# Editing a minibinder against an Aha1-like domain

The site poses a problem of mixed chemistry: aromatic and aliphatic side chains, which favor burial, lie beside charged and polar loops, which need partners if they give up water. The target is the Activator of Hsp90 ATPase homologue 1/2-like C-terminal domain-containing protein from Croceivirga radicis.

Target sequence: MLNKDSFHLTRTANAQHTLLWETYTNPDHIKHWNYPSYDWKCIDIEVNLKEGGFFKCKLQSVKDDFLLEFNAVFNKVITNRLLDFTESYGRNFIMEFTPNENGCIIMHKADYESQNSVKVQQEYISLIIDNYITYSEKLQQSLL

Starting binder, 88 residues: MKKSKLTSDEALELAKKAAKENGLVAELKRFFANRAYSKKDEGKDTRLPYVAQALFEDKDGKEYEITVAEYIHKDGSASVRVRLDKVD

The predicted pose of the binder on its target:
Amino acid sequence: MLNKDSFHLTRTANAQHTLLWETYTNPDHIKHWNYPSYDWKCIDIEVNLKEGGFFKCKLQSVKDDFLLEFNAVFNKVITNRLLDFTESYGRNFIMEFTPNENGCIIMHKADYESQNSVKVQQEYISLIIDNYITYSEKLQQSLL
Amino acid sequence: MKKSKLTSDEALELAKKAAKENGLVAELKRFFANRAYSKKDEGKDTRLPYVAQALFEDKDGKEYEITVAEYIHKDGSASVRVRLDKVD
Repeated sequence: MLNKDSFHLTRTANAQHTLLWETYTNPDHIKHWNYPSYDWKCIDIEVNLKEGGFFKCKLQSVKDDFLLEFNAVFNKVITNRLLDFTESYGRNFIMEFTPNENGCIIMHKADYESQNSVKVQQEYISLIIDNYITYSEKLQQSLL
Repeated sequence: MKKSKLTSDEALELAKKAAKENGLVAELKRFFANRAYSKKDEGKDTRLPYVAQALFEDKDGKEYEITVAEYIHKDGSASVRVRLDKVD
């Protein structure tokens, strides 16, 4: 019970929580923010947004033949509020969307894995969440 | 055994060494590491490539990416490749 640690991240996003839900769960949006750097291209995303449904994402390096995969199963889906999912190596993730006056509070929990240092994992998770928020805020502005 | 033998710290040190050996006078801006597969090996559980990428920026704003890739072969041996690329 003390052998599993998680990174906890909170951000305020200047976008509606319903838009943030859509950009987090729709493959047409996910491909624009879910990458480690711009030399990776999303080549396949599948989302079955329900309890027991799966999320599958593949990224291909544009420079060589490497693939990255993220495969997870949704444990809980509360529309516009909560996603709880476990990826294929056993790490658990939570996304919470709480509306406020200025948009939305995003709370994210990500289990650590043992291969990378805590610092590397925190920086990567923060980068991805910030990519996601930046994308979503730009989309919100374009709709105004 | 499907675990990488490199740590993220070791992969970063290899990237920094390669930067120095290539004469780069540049600052580390970003570091990423994760499990990857060769595309030809998709769906196969015979190799567990570990890929790390370090982005460096020189004083003129030019970017260089160093990729460190470790492969664990069936016999348990490891091989490591290090490649430097200019970012266009």

All structures here are computer models, and the outcomes are predictions drawn from them, not measurements. Each round edits the current lead, initially the starting binder. Residues belong to the binder unless marked as the target's.

## Round 1: Lys39 and Val68

Q: What follows from arginine in place of Lys39 and isoleucine in place of Val68?

A: The rank is essentially unchanged, and neither edit is kept. Loop residue 39 trades packing against target Leu67 for a hydrogen bond to target Asp64's backbone, while Glu65 loses its salt bridge to target Lys63. These changes may cancel. Position 68 makes no lasting contact.

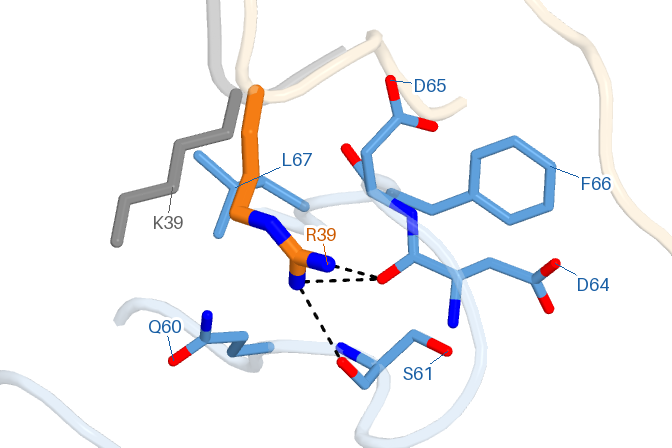
Arginine in place of Lys39 near target Asp64, Asp65 and Leu67, with the old side chain gray, the new one orange and target residues blue. These views use one predicted model apiece and draw its polar contacts as dashes; only those that persist from model to model count as bonds in the text.

## Round 2: Asn34 and Val87

Q: How does histidine in place of Asn34 fare, with alanine in place of Val87?

A: The score holds level, so the current lead stays. His34, on the first strand, adds target Pro36 to its contact with target Leu68. Possibly offsetting this, Phe32 loses target Leu68 and the shorter Ala87 leaves target Tyr38.

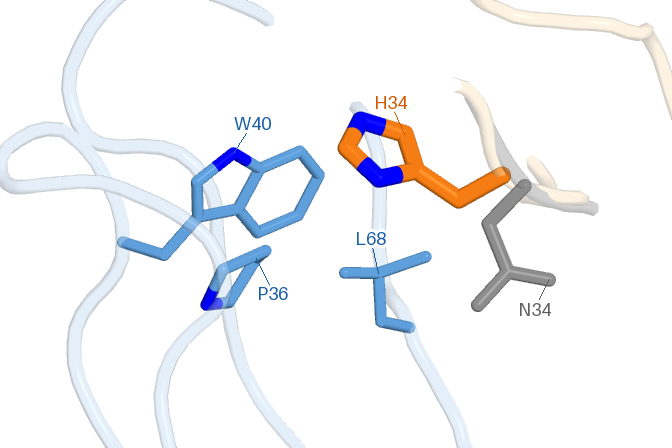
Histidine in place of Asn34, with target Pro36, Trp40 and Leu68.

## Round 3: Leu55 and Glu63

Q: What about proline in place of Leu55 and leucine in place of Glu63?

A: The variant ranks lower and is dropped. Leu55 only grazes target Tyr38 and Glu63 has no steady partner, yet the variant cannot be placed reliably. Proline, lacking a backbone NH, may disrupt the second strand.

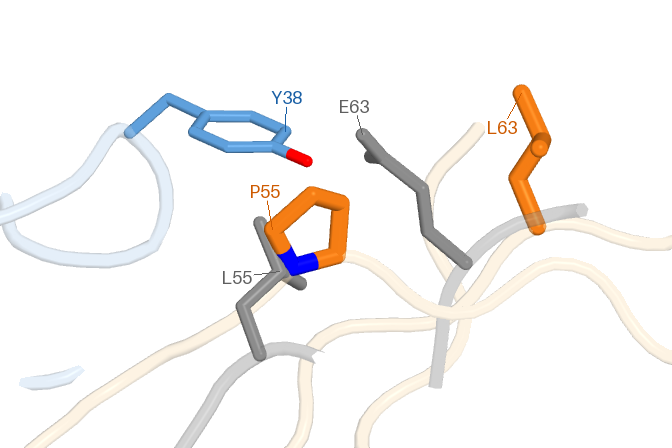
Proline in place of Leu55 and leucine in place of Glu63, overlaid on the earlier pose, with target Tyr38.

## Round 4: Val51

Q: What does methionine in place of Val51 do?

A: Predicted affinity increases, making this the current lead. This second-strand position shifts its packing from target Phe66 to target Trp40. Methionine's flexible reach toward the indole plausibly outweighs the hydrogen bonds lost from Ala33 to target Asn116 and from Gln53 to target Asp39.

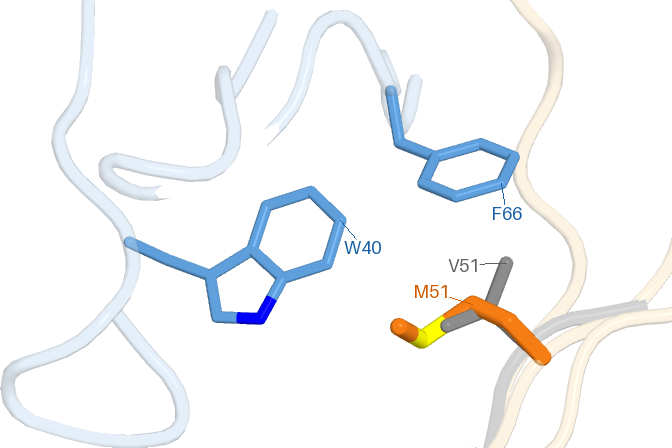
Methionine in place of Val51, with target Trp40 and Phe66.

## Round 5: Tyr37 and Arg47

Q: What follows from leucine in place of Tyr37 and alanine in place of Arg47?

A: The modelled interface deteriorates sharply, and both are discarded. Loop residue Tyr37 packs against and hydrogen-bonds with target Leu67 and Glu69, whereas Arg47 has no steady partner. The variant's pose is uncertain, but losing tyrosine's ring and hydroxyl seems the likelier cause.

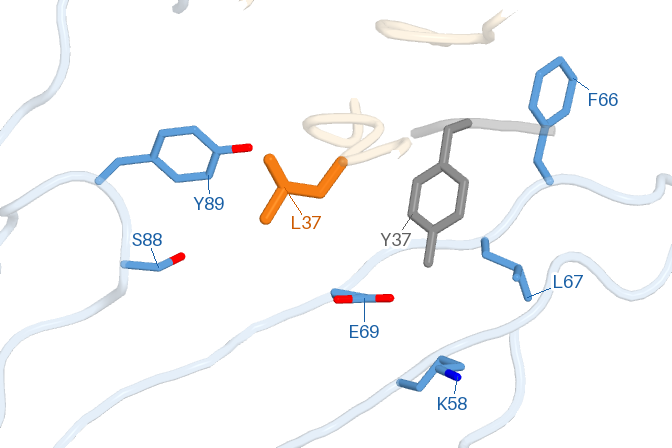
Leucine in place of Tyr37, overlaid on the earlier pose, with target Leu67 and Glu69.

## Round 6: Arg35

Q: How does phenylalanine in place of Arg35 fare?

A: It is far inferior by the score and is dropped. Arg35, on the first strand, lies against target Tyr89 and forms a salt bridge with target Glu113, despite nearby target Arg91. Phenylalanine cannot pair with that carboxylate, which may explain why no dependable pose emerges.

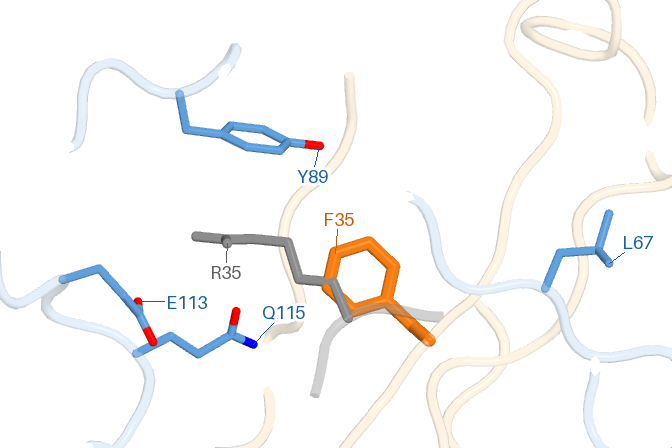
Phenylalanine in place of Arg35, overlaid on the earlier pose, with target Tyr89 and Glu113.

## Round 7: Phe31 and Glu65

Q: What about tryptophan in place of Phe31 and isoleucine in place of Glu65?

A: Predicted affinity decreases steeply, and neither is kept. Phe31 rests on target Val120, and Glu65 pairs with target Lys63, though near like-charged target Asp39. With the variant's placement uncertain, either crowding by tryptophan or the lost charge could be responsible.

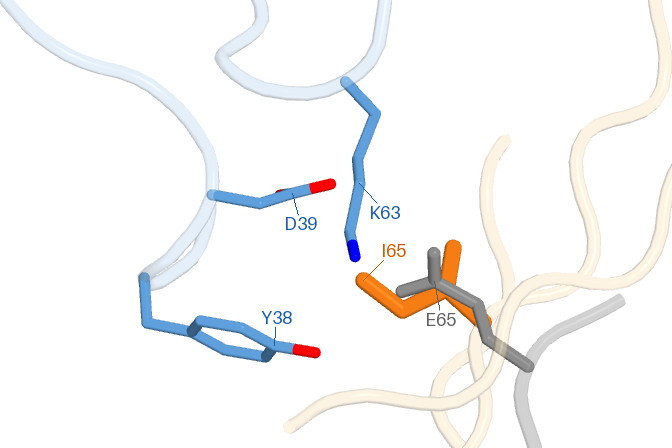
Isoleucine in place of Glu65, with target Asp39 and Lys63.

## Round 8: Asn34 and Pro49

Q: What follows from glycine in place of Asn34 and alanine in place of Pro49?

A: The modelled interface improves greatly, giving a new current lead. Gly34 merely brushes target Leu68, where asparagine packs, and position 49 has no steady contact either way. Ala33 regains its backbone hydrogen bond to target Asn116, and Ser38 displaces Lys39 against target Asp65, although Glu42 loses its salt bridge to target Lys58. The strands may settle more easily, but the credit cannot be divided.

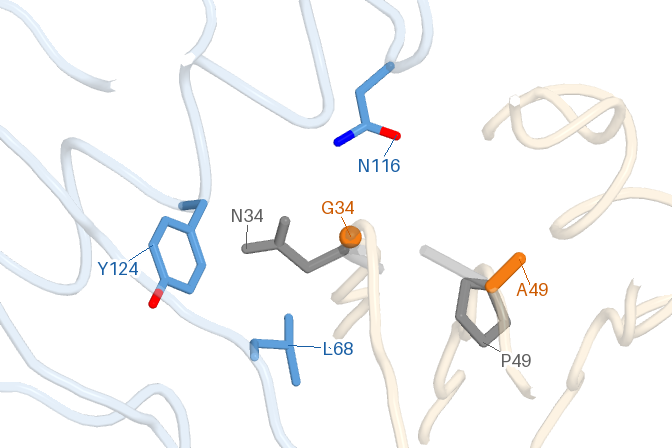
Glycine in place of Asn34 and alanine in place of Pro49, with target Leu68, Asn116 and Tyr124.

## Round 9: Leu6 and Tyr50

Q: How does glutamine in place of Leu6 fare, with phenylalanine in place of Tyr50?

A: The pair ranks much lower and is set aside. Loop position 6 retains its backbone hydrogen bond to target Gln115. Phe50 still packs on that glutamine but, lacking a hydroxyl, loses the hydrogen bond to target Asn116, a plausible cost.

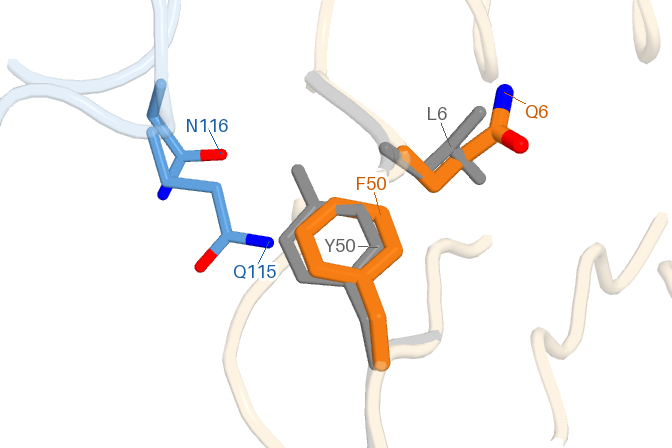
Glutamine in place of Leu6 and phenylalanine in place of Tyr50, with target Gln115 and Asn116.

## Round 10: Ser38 and Tyr50

Q: What about asparagine in place of Ser38, with phenylalanine in place of Tyr50?

A: Predicted affinity decreases markedly, so the current lead stands. Asn38 touches target Asp65 without serine's hydrogen bond. Phe50 loses steady contact, and Ser4, Leu6 and Ser8 lose their bonds to target Gln115. Rounds 9 and 10 together implicate Tyr50's hydroxyl without isolating it.

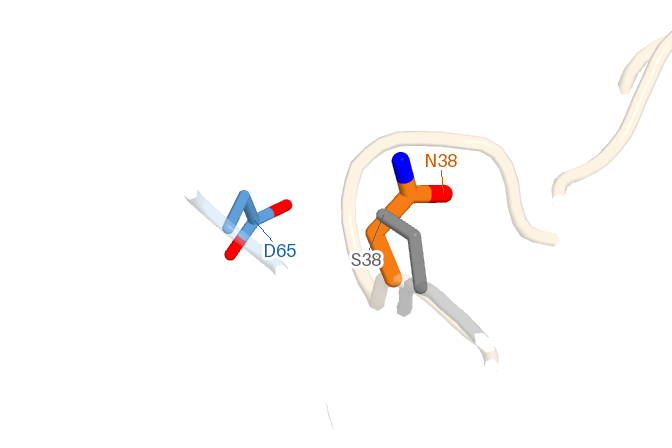
Asparagine in place of Ser38, with target Asp65.

## Round 11: Leu6 and Ala33

Q: What follows from methionine in place of Leu6 and lysine in place of Ala33?

A: The result is greatly inferior by the score and is not kept. Both original residues hydrogen-bond through their backbones, to target Gln115 and Asn116 respectively. The variant finds no reliable pose; perhaps lysine is too bulky where the first strand approaches the target.

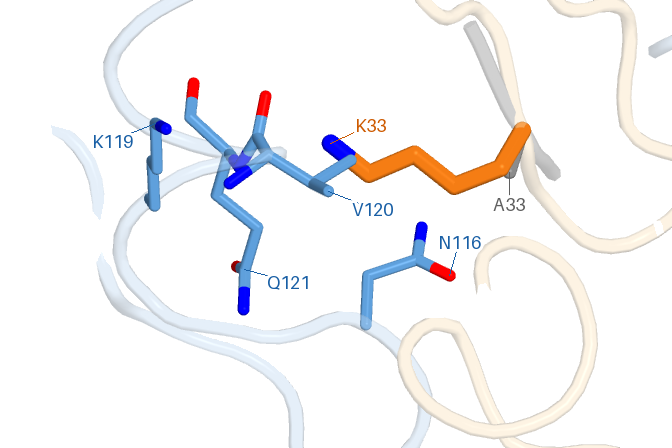
Lysine in place of Ala33, overlaid on the earlier pose, with target Asn116, Lys119 and Val120.

## Round 12: Leu48 and Tyr71

Q: How does serine in place of Leu48 fare, with phenylalanine in place of Tyr71?

A: The modelled interface deteriorates badly, and both are dropped. Small, polar Ser48 gives up leucine's packing on target Phe66. Phe71 meets that ring more fully than tyrosine does, apparently without compensating.

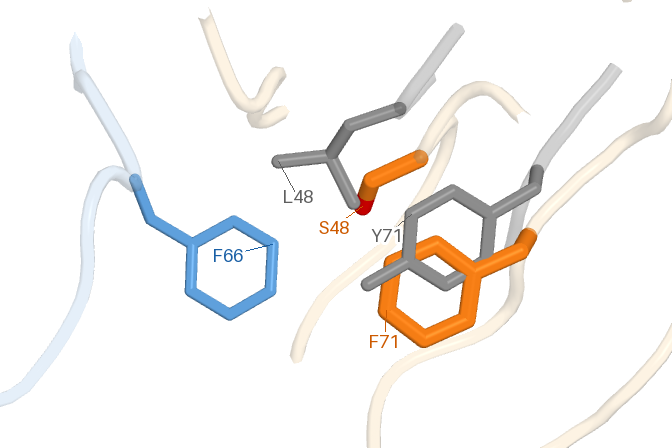
Serine in place of Leu48 and phenylalanine in place of Tyr71, with target Phe66.

## Round 13: Lys16 and Arg47

Q: What about glutamate in place of Lys16 and lysine in place of Arg47?

A: This variant is superior by the score and becomes the current lead. Neither helix position 16 nor strand position 47 steadily touches the target, so any effect is presumably indirect. Elsewhere, hydrogen bonds appear from Arg35 to target Gln115 and from Ser38 to target Asp65's backbone.

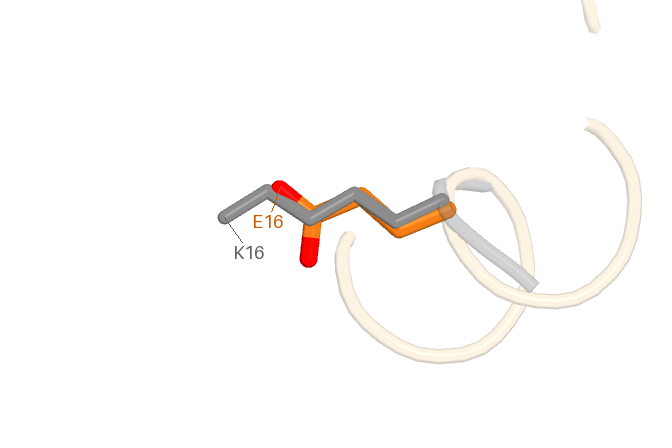
Glutamate in place of Lys16, with no target residue close enough to draw.

## Round 14: Gly34 and Met51

Q: What follows from alanine in place of Gly34 and valine in place of Met51?

A: The rank barely moves, and the current lead stays. Ala34, like glycine, skims target Leu68 and Asn116. Val51 keeps target Phe66 but loses methionine's contacts with target Trp40 and Leu68. The contacts do not explain the tie, which suggests that neither glycine nor methionine is indispensable.

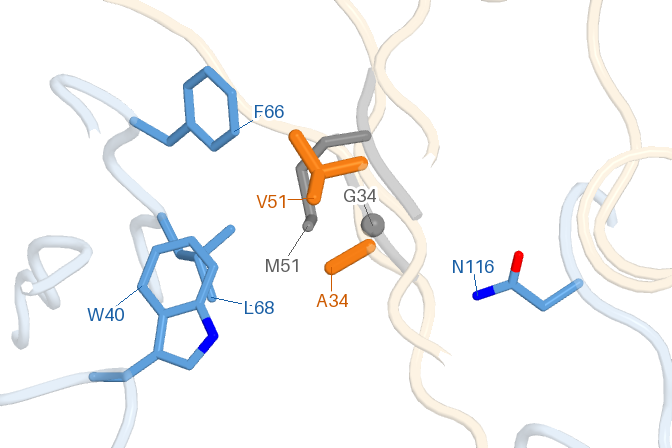
Alanine in place of Gly34 and valine in place of Met51, with target Trp40, Phe66 and Leu68.

## Round 15: Lys40 and Thr67

Q: How does arginine in place of Lys40 fare, with aspartate in place of Thr67?

A: It ranks far lower and is discarded. Arg40 preserves the loop's salt bridge to target Asp65. On the third strand, Asp67 swaps packing on target Phe66 for a salt bridge to target Lys63, while Ser38 and Ala36 lose contacts. A carboxylate may be unwelcome beside that ring.

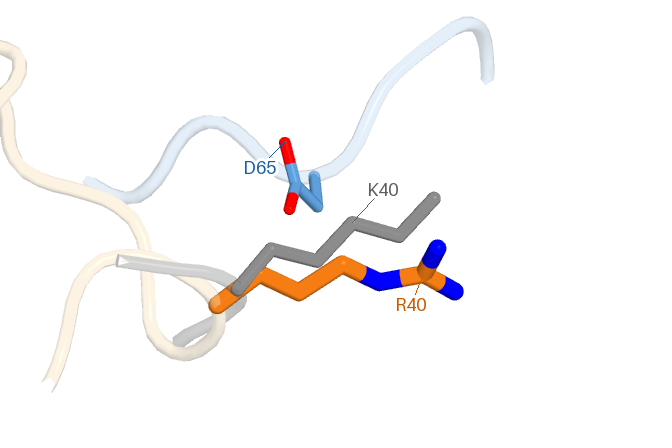
Arginine in place of Lys40, with target Asp65.

## Round 16: Phe32 and Glu65

Q: What about glycine in place of Phe32 and lysine in place of Glu65?

A: Predicted affinity decreases drastically, and neither is kept. Glycine removes a ring nestled among target Pro36, Trp40, Leu68 and Tyr124, while lysine reverses the charge facing target Lys63. Either could explain why the model cannot settle on a pose.

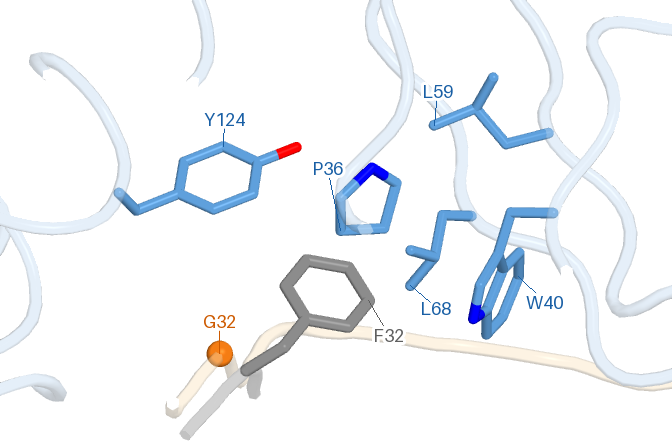
Glycine in place of Phe32, with target Pro36, Trp40, Leu68 and Tyr124.

## What this target wants

The best design comes from round 13 and carries Glu16, Gly34, Lys47, Ala49 and Met51. It ranks far above the start, with a confidently predicted interface.

Final sequence: MKKSKLTSDEALELAEKAAKENGLVAELKRFFAGRAYSKKDEGKDTKLAYMAQALFEDKDGKEYEITVAEYIHKDGSASVRVRLDKVD

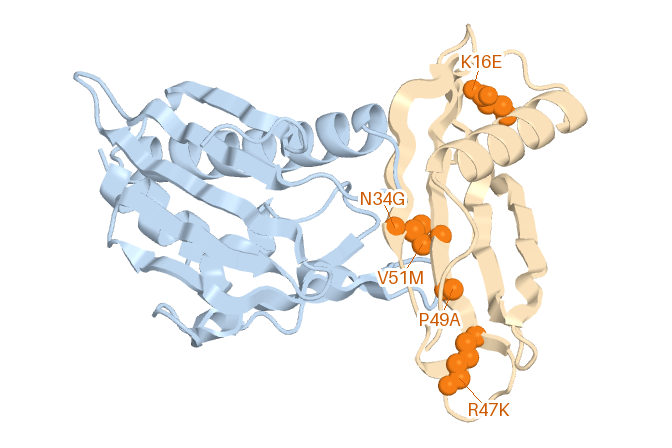
The final complex, with the target pale blue, the binder pale orange and side chains that differ from the start as orange spheres.

The predictions favor hydrophobic cover for the target's nonpolar patches: Phe31 on target Val120, Phe32 by target Trp40 and Tyr124, and Leu48 on target Phe66, joined by uncharged Thr67 and methionine or valine at 51. Around these, they favor matched polar partners: Arg35 for target Glu113, Tyr37 for target Glu69, Ser38 and Lys40 for target Asp65, Tyr50 for target Asn116, and Glu65 for target Lys63. Small residues suit positions 33 and 34.

The predictions argue against proline at 55 or 49, bulk at 33, stripping hydroxyls or paired charges, and trading packing on target Phe66 for polar groups. Only the edits at 35 and 51 are tested alone, so the other preferences are inferred from paired edits and modelled contacts.